Minibinder design against phosphoribosylglycinamide formyltransferase from Pseudomonadota

Target sequence: MQALVEAGLPVAAVISNRADAGGLEFARSRRIPTAVADHAGFASREAFDEALAREIDRHRPRLVALAGFMRVLTPGFVARYHNRLLNIHPSLLPAFPGLDTHARALAAGVKLHGCTVHFVTAELDSGPIVIQAALGVRPGEQPAELAARVLRQEHVIYPRAARWFLEDKLVIQDAVVRVKGDDAQLVLAAD

Starting binder: DDDEDEVFAVITEDNKMIVFHITPDGEVRAYIFDVDEFLDKGFDVELEIDENGEFKGKITYSLN

The predicted pose of the binder on its target:
Amino acid sequence: MQALVEAGLPVAAVISNRADAGGLEFARSRRIPTAVADHAGFASREAFDEALAREIDRHRPRLVALAGFMRVLTPGFVARYHNRLLNIHPSLLPAFPGLDTHARALAAGVKLHGCTVHFVTAELDSGPIVIQAALGVRPGEQPAELAARVLRQEHVIYPRAARWFLEDKLVIQDAVVRVKGDDAQLVLAAD
Amino acid sequence: DDDEDEVFAVITEDNKMIVFHITPDGEVRAYIFDVDEFLDKGFDVELEIDENGEFKGKITYSLN
Repeated sequence: MQALVEAGLPVAAVISNRADAGGLEFARSRRIPTAVADHAGFASREAFDEALAREIDRHRPRLVALAGFMRVLTPGFVARYHNRLLNIHPSLLPAFPGLDTHARALAAGVKLHGCTVHFVTAELDSGPIVIQAALGVRPGEQPAELAARVLRQEHVIYPRAARWFLEDKLVIQDAVVRVKGDDAQLVLAAD
Repeated sequence: DDDEDEVFAVITEDNKMIVFHITPDGEVRAYIFDVDEFLDKGFDVELEIDENGEFKGKITYSLN
């Protein structure tokens, strides 16, 4: 059984763009410092992304790691975090970019599926690949079953990729990412 | 508006982890964690959104 740290998250501050946010109520009940960012009412996606980037930059970021991020990032945002912006995608890129990857993989009849951690570039789901996890598709498998198996592998490879980045083990050369040392960039799941 | 909550993490130069949560209606929430202990003991972080679309932050320790 996986050990969970239910009350052990050391939250130094909570920031919200709205004063009445549920996150502020949570933070106050746990005696966590709170702040409200004054960014309400953005006129465009570019204005929102720029405001978000300014909030991020106040914290001197080393790495930005996306998780389940469906928004199309503006070129300015991507350029700001060039080679420091990771994403995880629920397919073996370059196969099945975009949404609904598990249903699309099943409909296409692939026998191998998985997930990919990659650096983000201006092109959707196409940046340099850090690590992939692969698994075999089961006969008669439904999208939800496949998604759950892929998600377990996402939980294996995303923390590993982030750790490699923070340890300065990643080398990007000609759109190919290598890991210093012998660490494998492929995980093959038993099932 | 997007129909889904979006979550991402930022690791800072002073070893903090900030989890940003963007709600479908454009609210941005940020949760700041200190990761120095995790760097000493190993590092596994899971970021989840529950079935109600609310952020549920948890960190799983890896013991060496």

The structures and binding effects described here may be plausible, but all are computed rather than measured.

Trial 1 makes Val10→Met and Phe43→Asp in the starting binder, the initial parent. Predicted affinity is lower. Val10, on the first strand, lies against target Ile56, Pro61 and Val64, while Phe43, on the helix, grazes target Pro159. The variant cannot be placed reliably, but a longer side chain or a new charge may fit these nonpolar sites poorly.

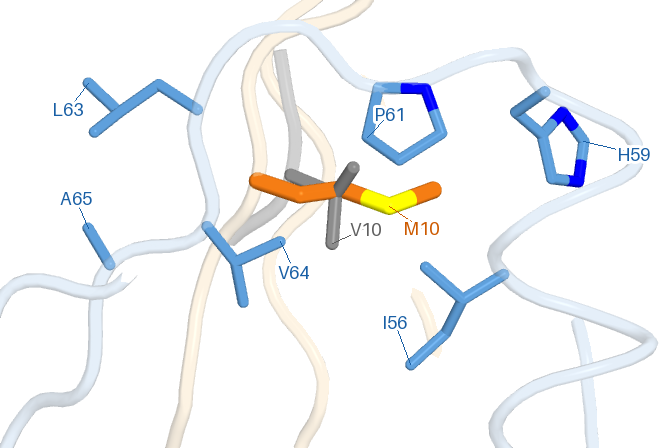
Val10→Met near target Ile56, Pro61 and Val64, with the old side chain gray, the new one orange and target residues blue. The close-ups each come from a single predicted structure, whose polar contacts are dashed; the text counts only contacts that most of the models share.

Trial 2, Thr12→Gln with Thr60→Asn, is predicted to impair binding. Thr12 on the first strand meets target His59, and Thr60 in a loop meets target Gln2. Both lose their β-branching, but with the variant's position uncertain, the cause is unclear.

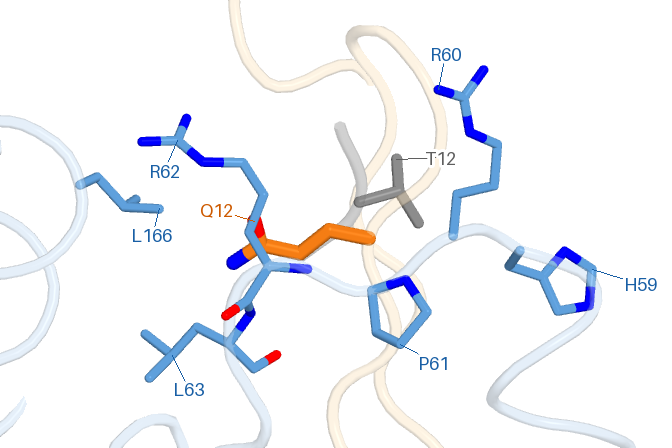
Thr12→Gln near target His59 and Arg60, with the variant laid onto the parent's pose.

Trial 3 pairs Glu4→Asp with Glu27→Pro and is level with the parent by the score. Loop residue 4 loses only a faint contact. On the third strand, Glu27 hydrogen-bonds to target Ser16 and lies against Arg18, whereas proline just reaches target Ala37. The binder shifts and its Asp25 loses a salt bridge to target Arg18, so these polar contacts seem dispensable here. The parent stays.

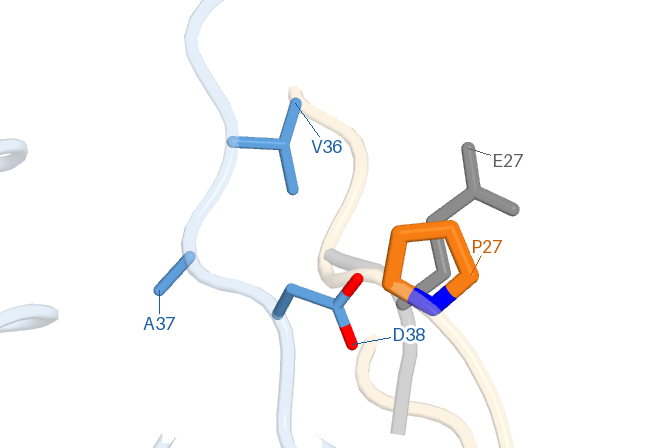
Glu27→Pro near target Ala37, with the old binder laid onto the new pose.

In trial 4, Asp2→Tyr and Asp5→Gly leave predicted affinity about the same. Both are in the N-terminal loop. Tyr2 finds nonpolar partners in target Met70 and Leu99, and residue 5 stays free. That gain may be offset as the binder shifts and its Phe33 leaves target Val11. Neither mutation is kept.

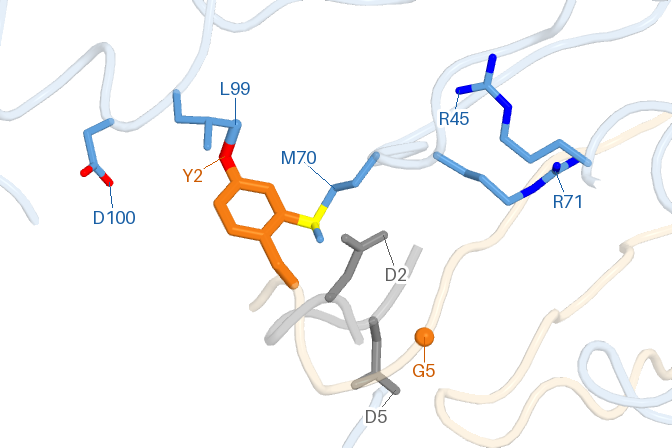
Asp2→Tyr and Asp5→Gly with target Arg45, Met70, Arg71 and Leu99.

Trial 5 tests Phe43→Leu and Tyr61→Trp, with little predicted effect on binding. Leu43 loses a light touch on target Pro159. The larger ring at loop position 61 trades target Val5 for Ala65, Tyr158 and Ala162, apparently exchanging one nonpolar contact surface for another. The parent is retained.

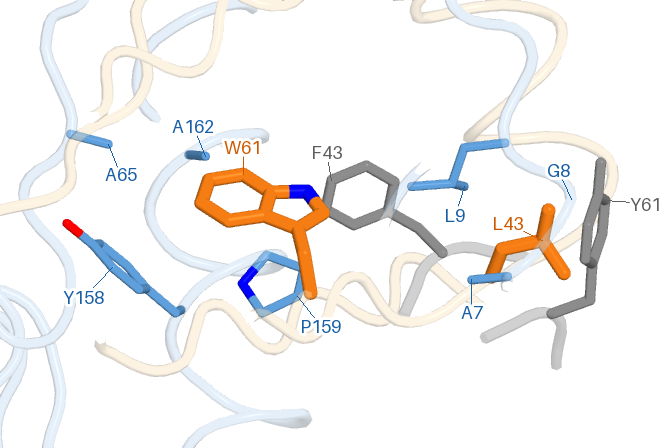
Tyr61→Trp and Phe43→Leu with target Ala65, Tyr158, Pro159 and Ala162, the old binder laid onto the new pose.

Trial 6 combines Ile22→Phe and Glu27→Gly and is predicted to destabilize the complex. Ile22, on the second strand, sits against target Phe48 and Phe69, where another ring might crowd. Glycine removes the side chain that reaches target Ser16, though trial 3 tolerated losing that bond. No dependable pose emerges to separate the two.

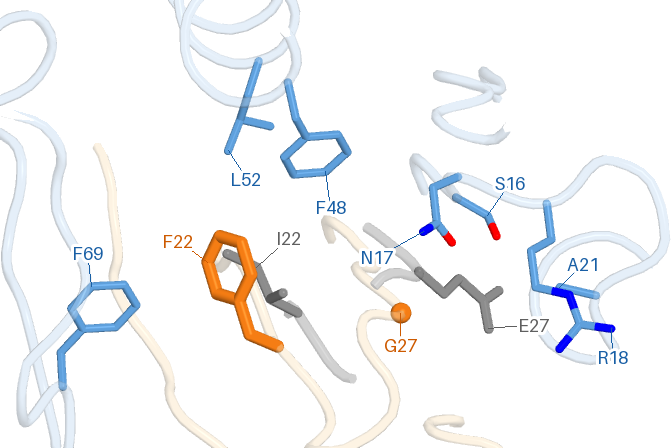
Ile22→Phe and Glu27→Gly with target Ser16, Arg18, Phe48 and Phe69.

Trial 7 introduces Glu6→Gln and Asp50→Tyr, and predicted affinity is higher. On the first strand, Gln6 gives up a salt bridge with target Arg71 but keeps the hydrogen bond to its backbone and meets Met70. On the helix, Tyr50 brushes target Gly22 and Gly23, where aspartate had no partner. The contacts do not clearly explain the gain. This variant becomes the parent.

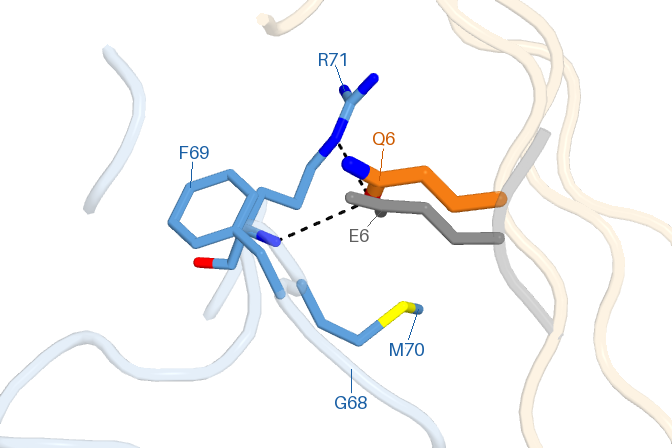
Glu6→Gln with target Phe69, Met70 and Arg71.

Trial 8, Asp2→Tyr with Glu48→Phe, ties with the parent by the score. Residue 2 moves from target Arg71 to Met70, and Phe48 on the helix gains target Met1, while binder Ile32 loses side-chain contact with target Ala13. As in trial 4, extra aromatic contact brings no net benefit, and it is not kept.

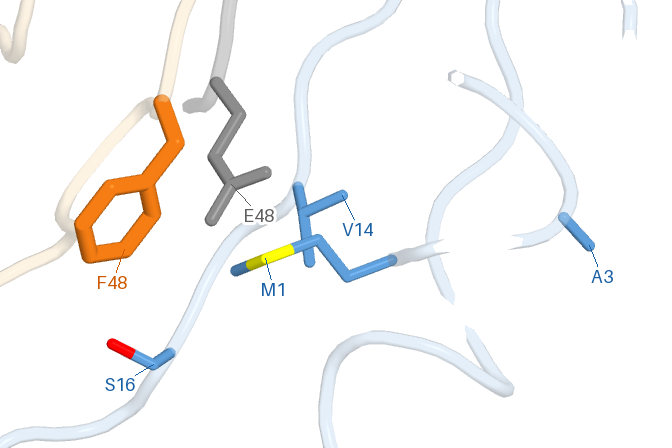
Glu48→Phe with target Met1, Ala3 and Val14.

Trial 9 makes Glu27→Asp, Glu46→Leu, Lys58→Glu and Ser62→Val, which together are predicted to improve binding greatly. Asp27 keeps the bond to target Ser16 and adds a salt bridge with Arg18. On the helix, Leu46 settles against target Ala67 and Tyr158, and binder Phe43 gains target Ala65 and Tyr158 as the pose shifts. Loop residues 58 and 62 remain free. A better seated, more hydrophobic helix face is a plausible reason, though no mutation is isolated. All four enter the new parent.

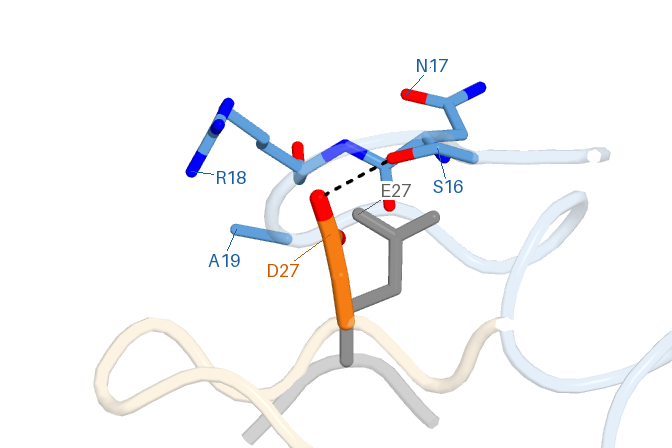
Glu27→Asp with target Ser16 and Arg18, the old binder laid onto the new pose.

Trial 10, with Val7→Ala, Glu13→Asp, Leu47→Ser and Ile59→Asp, is inferior by the score. In the loop after the first strand, the shorter Asp13 loses the salt bridge to target Arg60. On the helix, Ser47 only skims target Glu154 and His155, which leucine covered. These losses may outweigh Ala7's new backbone bond to target Ala67. Loop residue 59 remains marginal.

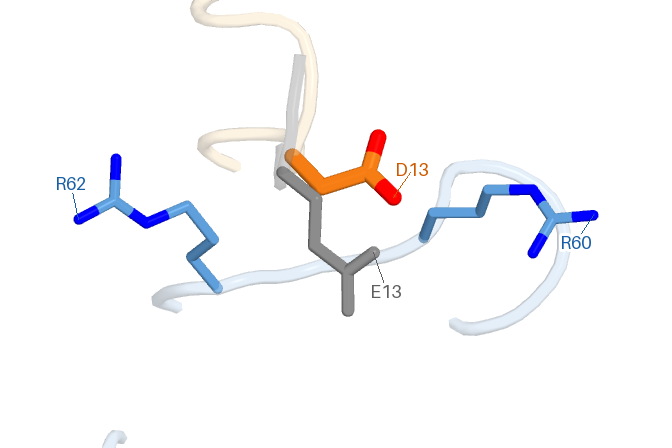
Glu13→Asp with target Arg60 and Arg62.

In trial 11, Ile32→Val and Phe38→Asn give a much lower predicted affinity. Ile32 on the third strand pairs its backbone with target Val11 and Ala12, and Phe38 on the helix covers target Leu9 and Pro10. Neither replacement holds a contact, and the binder docks differently. A small polar amide is probably a poor substitute for the ring, though valine may contribute.

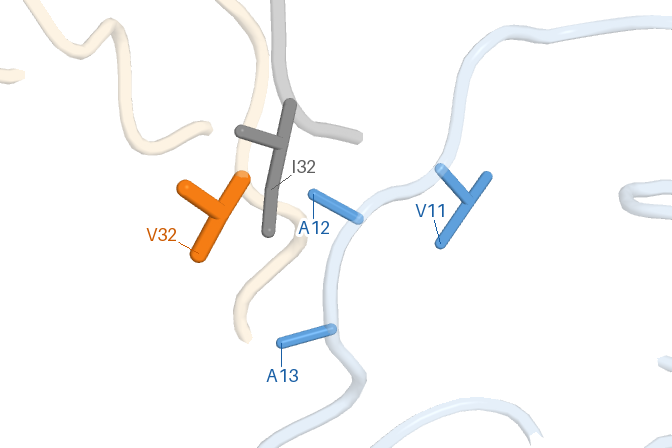
Ile32→Val with target Val11, Ala12 and Ala13.

Trial 12 brings Asp2→Lys, Phe8→Leu, Tyr31→Phe and Glu58→Leu and is predicted to destabilize the complex severely. Phe8 on the first strand spans target Leu52, Ile56, Leu66 and Phe69, but leucine reaches only Leu66 and Phe69, perhaps underfilling the site. Phe31 on the third strand swaps target Val14 for Met1, Leu58 gains target Leu4, and Lys2 is free. Binder Leu46 also leaves target Tyr158.

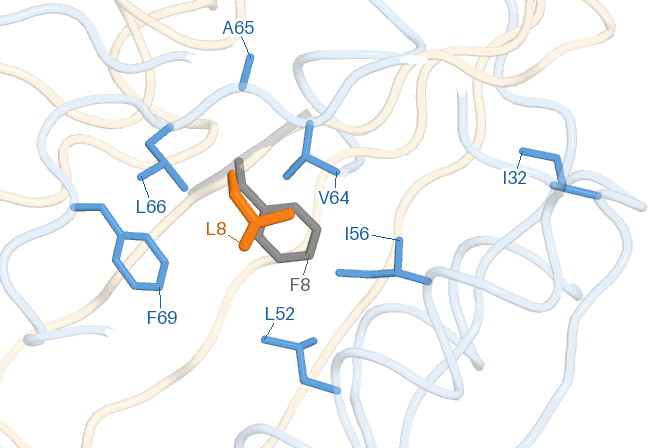
Phe8→Leu with target Leu52, Ile56, Leu66 and Phe69.

Trial 13 applies Ile11→Leu, Ile18→Thr, Gly26→Ala and Asp27→Gln and is far inferior by the score. Ile11 pairs with the backbone of target Arg62 and Leu63 and touches Leu166, while Ile18 on the second strand meets target His59. Leucine favors strands less, threonine offers less nonpolar surface, alanine restricts the start of the third strand, and glutamine lacks the charge for target Arg18. Any could matter, since the variant's placement is unresolved.

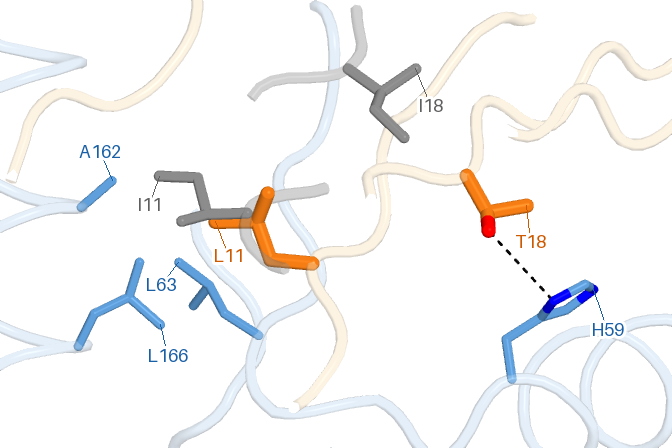
Ile11→Leu and Ile18→Thr with target His59, Leu63 and Leu166.

For trial 14, Phe20→Trp, Phe33→Tyr, Glu51→Val and Glu58→Gln are predicted to impair binding substantially. Trp20 on the second strand extends beyond target His59 to Leu52, Glu55 and Ile56, but in a different binding arrangement. Tyr33 on the third strand loosens from target Val11, helix residue 51 loses target Leu151, and residue 58 stays free. The larger ring's gains may come at the expense of the overall fit.

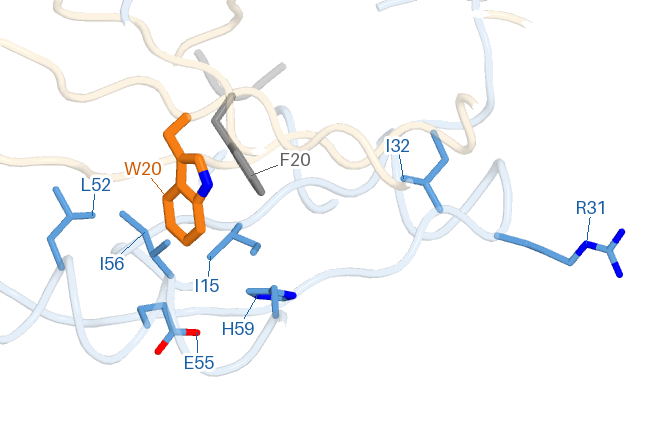
Phe20→Trp with target Leu52, Glu55, Ile56 and His59.

Trial 15 makes Gln6→Gly, Phe8→Val, Ala30→Met and Ile59→Leu, and predicted affinity is far lower. Val8 retains only target Leu66, and Gly6 scarcely reaches target Phe69. Met30 on the third strand gains a backbone bond to target Ala13, while residue 59 remains peripheral. Along with trial 12, this suggests that position 8 needs bulk, although it never changes alone.

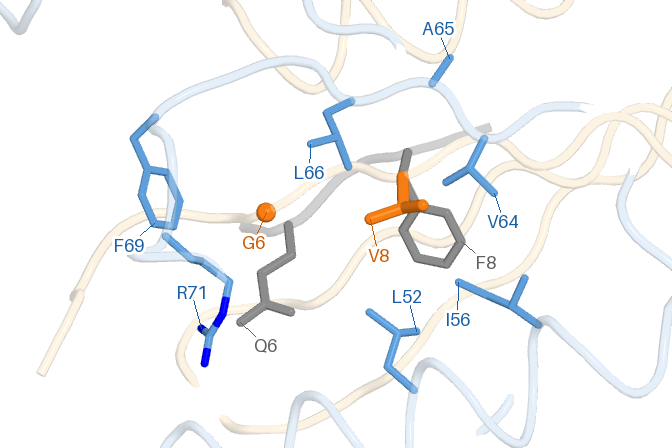
Phe8→Val and Gln6→Gly with target Leu52, Ile56, Leu66 and Phe69.

Trial 16, Ala9→Ser with Leu46→Ile, is predicted to destabilize the complex markedly. Ser9 keeps the first strand's backbone bond to target Ala65. Ile46 leaves target Ala67 and Tyr158 for Ser16 and Arg18, and binder Phe38 and Leu39 lose target Pro10 and Arg163. β-branched isoleucine may suit the helix less well, though the new hydroxyl at position 9 could also be responsible.

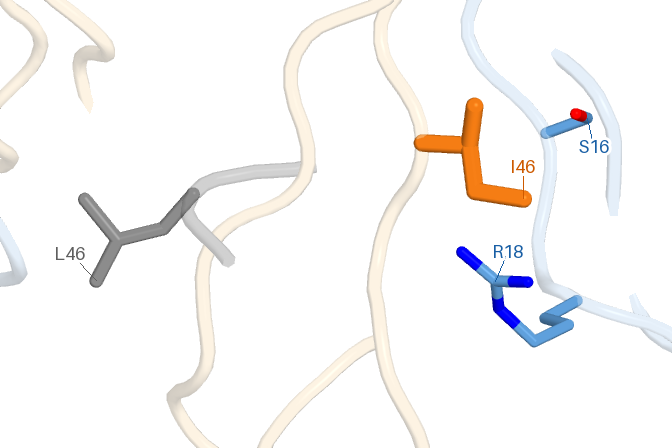
Leu46→Ile with target Ser16 and Arg18, the old binder laid onto the new pose.

Trial 17 combines Glu4→Asn, Gly26→Ser, Asp27→Glu and Glu37→Lys and is much inferior by the score. Asn4 and Ser26 gain target Phe69 and Phe48, respectively, but Glu27 lacks the salt bridge to target Arg18. On the helix, Lys37 makes no contact, and Leu39 and Asp40 lose target Arg163. That loosening of the helix may account for the decline.

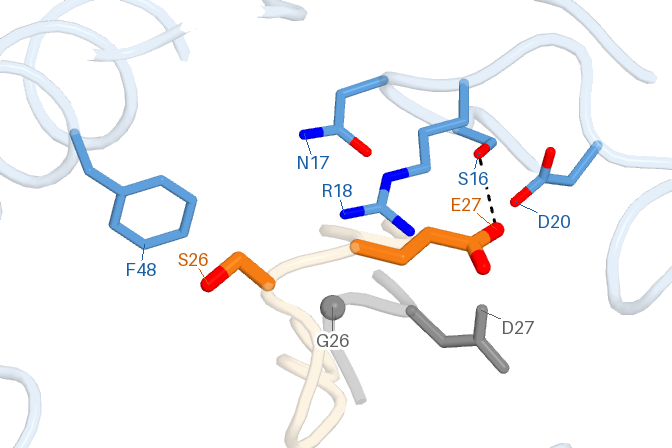
Asp27→Glu and Gly26→Ser with target Ser16, Arg18 and Phe48, the old binder laid onto the new pose.

In trial 18, Asp3→Glu, Thr23→Lys, Asp27→Glu and Asp40→Glu leave predicted binding essentially unchanged. Glu3 in the N-terminal loop and Lys23 on the second strand have no lasting partner. Glu27 loses target Ser16 and Arg18, while Glu40 preserves the salt bridge to target Arg163. Glu27 alone is therefore unlikely to explain trial 17. The parent stays.

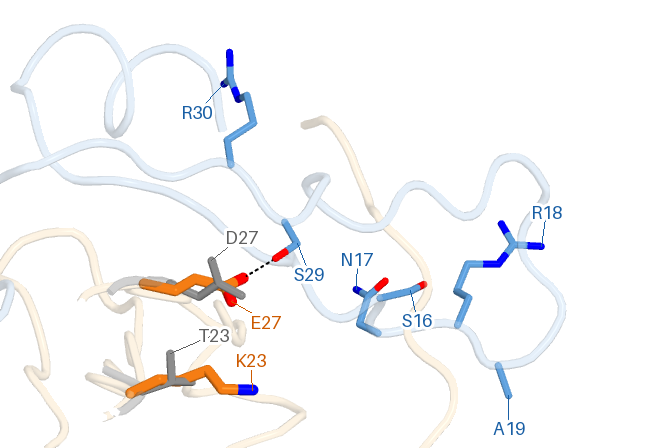
Asp27→Glu and Thr23→Lys with target Ser16, Arg18, Ser29 and Arg30.

The best design comes from trial 9 and carries Glu6→Gln, Glu27→Asp, Glu46→Leu, Asp50→Tyr, Lys58→Glu and Ser62→Val. Its predicted affinity is much higher than the starting binder's, and its interface is modelled with confidence.

Final binder: DDDEDQVFAVITEDNKMIVFHITPDGDVRAYIFDVDEFLDKGFDVLLEIYENGEFKGEITYVLN

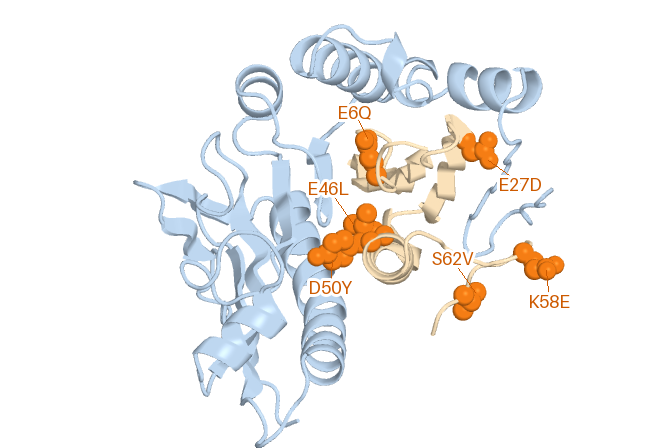
The final complex, with the target pale blue, the binder pale orange and side chains that differ from the start as orange spheres.

Against this target, the predictions favor backbone pairing supported by well-fitted nonpolar side chains. Binder residues 9, 11 and 13 pair with the target between Arg60 and Ala65, and Ile32 pairs with target Val11 and Ala12. The preferred first strand has a large aromatic at position 8, against target Leu52, Ile56, Leu66 and Phe69, followed by a small Ala9 and β-branched Val10, Ile11 and Thr12.

On the helix, the predictions favor Phe38 over target Leu9 and Pro10, Phe43 and Leu46 around target Tyr158, Leu47 against target Glu154 and His155, and Tyr50 against target Ala67 and Gly68. They also favor acids facing arginines: glutamate at 13 for target Arg60, and either acid at 40 for target Arg163. Asp27 pairs with target Arg18 but appears more replaceable.

Changes to avoid, by these predictions, are smaller side chains at 8, polar ones at 38 or 47, isoleucine at 46, and bulkier ones at 10, 20 or 22. Added aromatics at 2, 48 or 61 bring no evident gain. Since every trial changes several residues, each single-position preference remains an inference.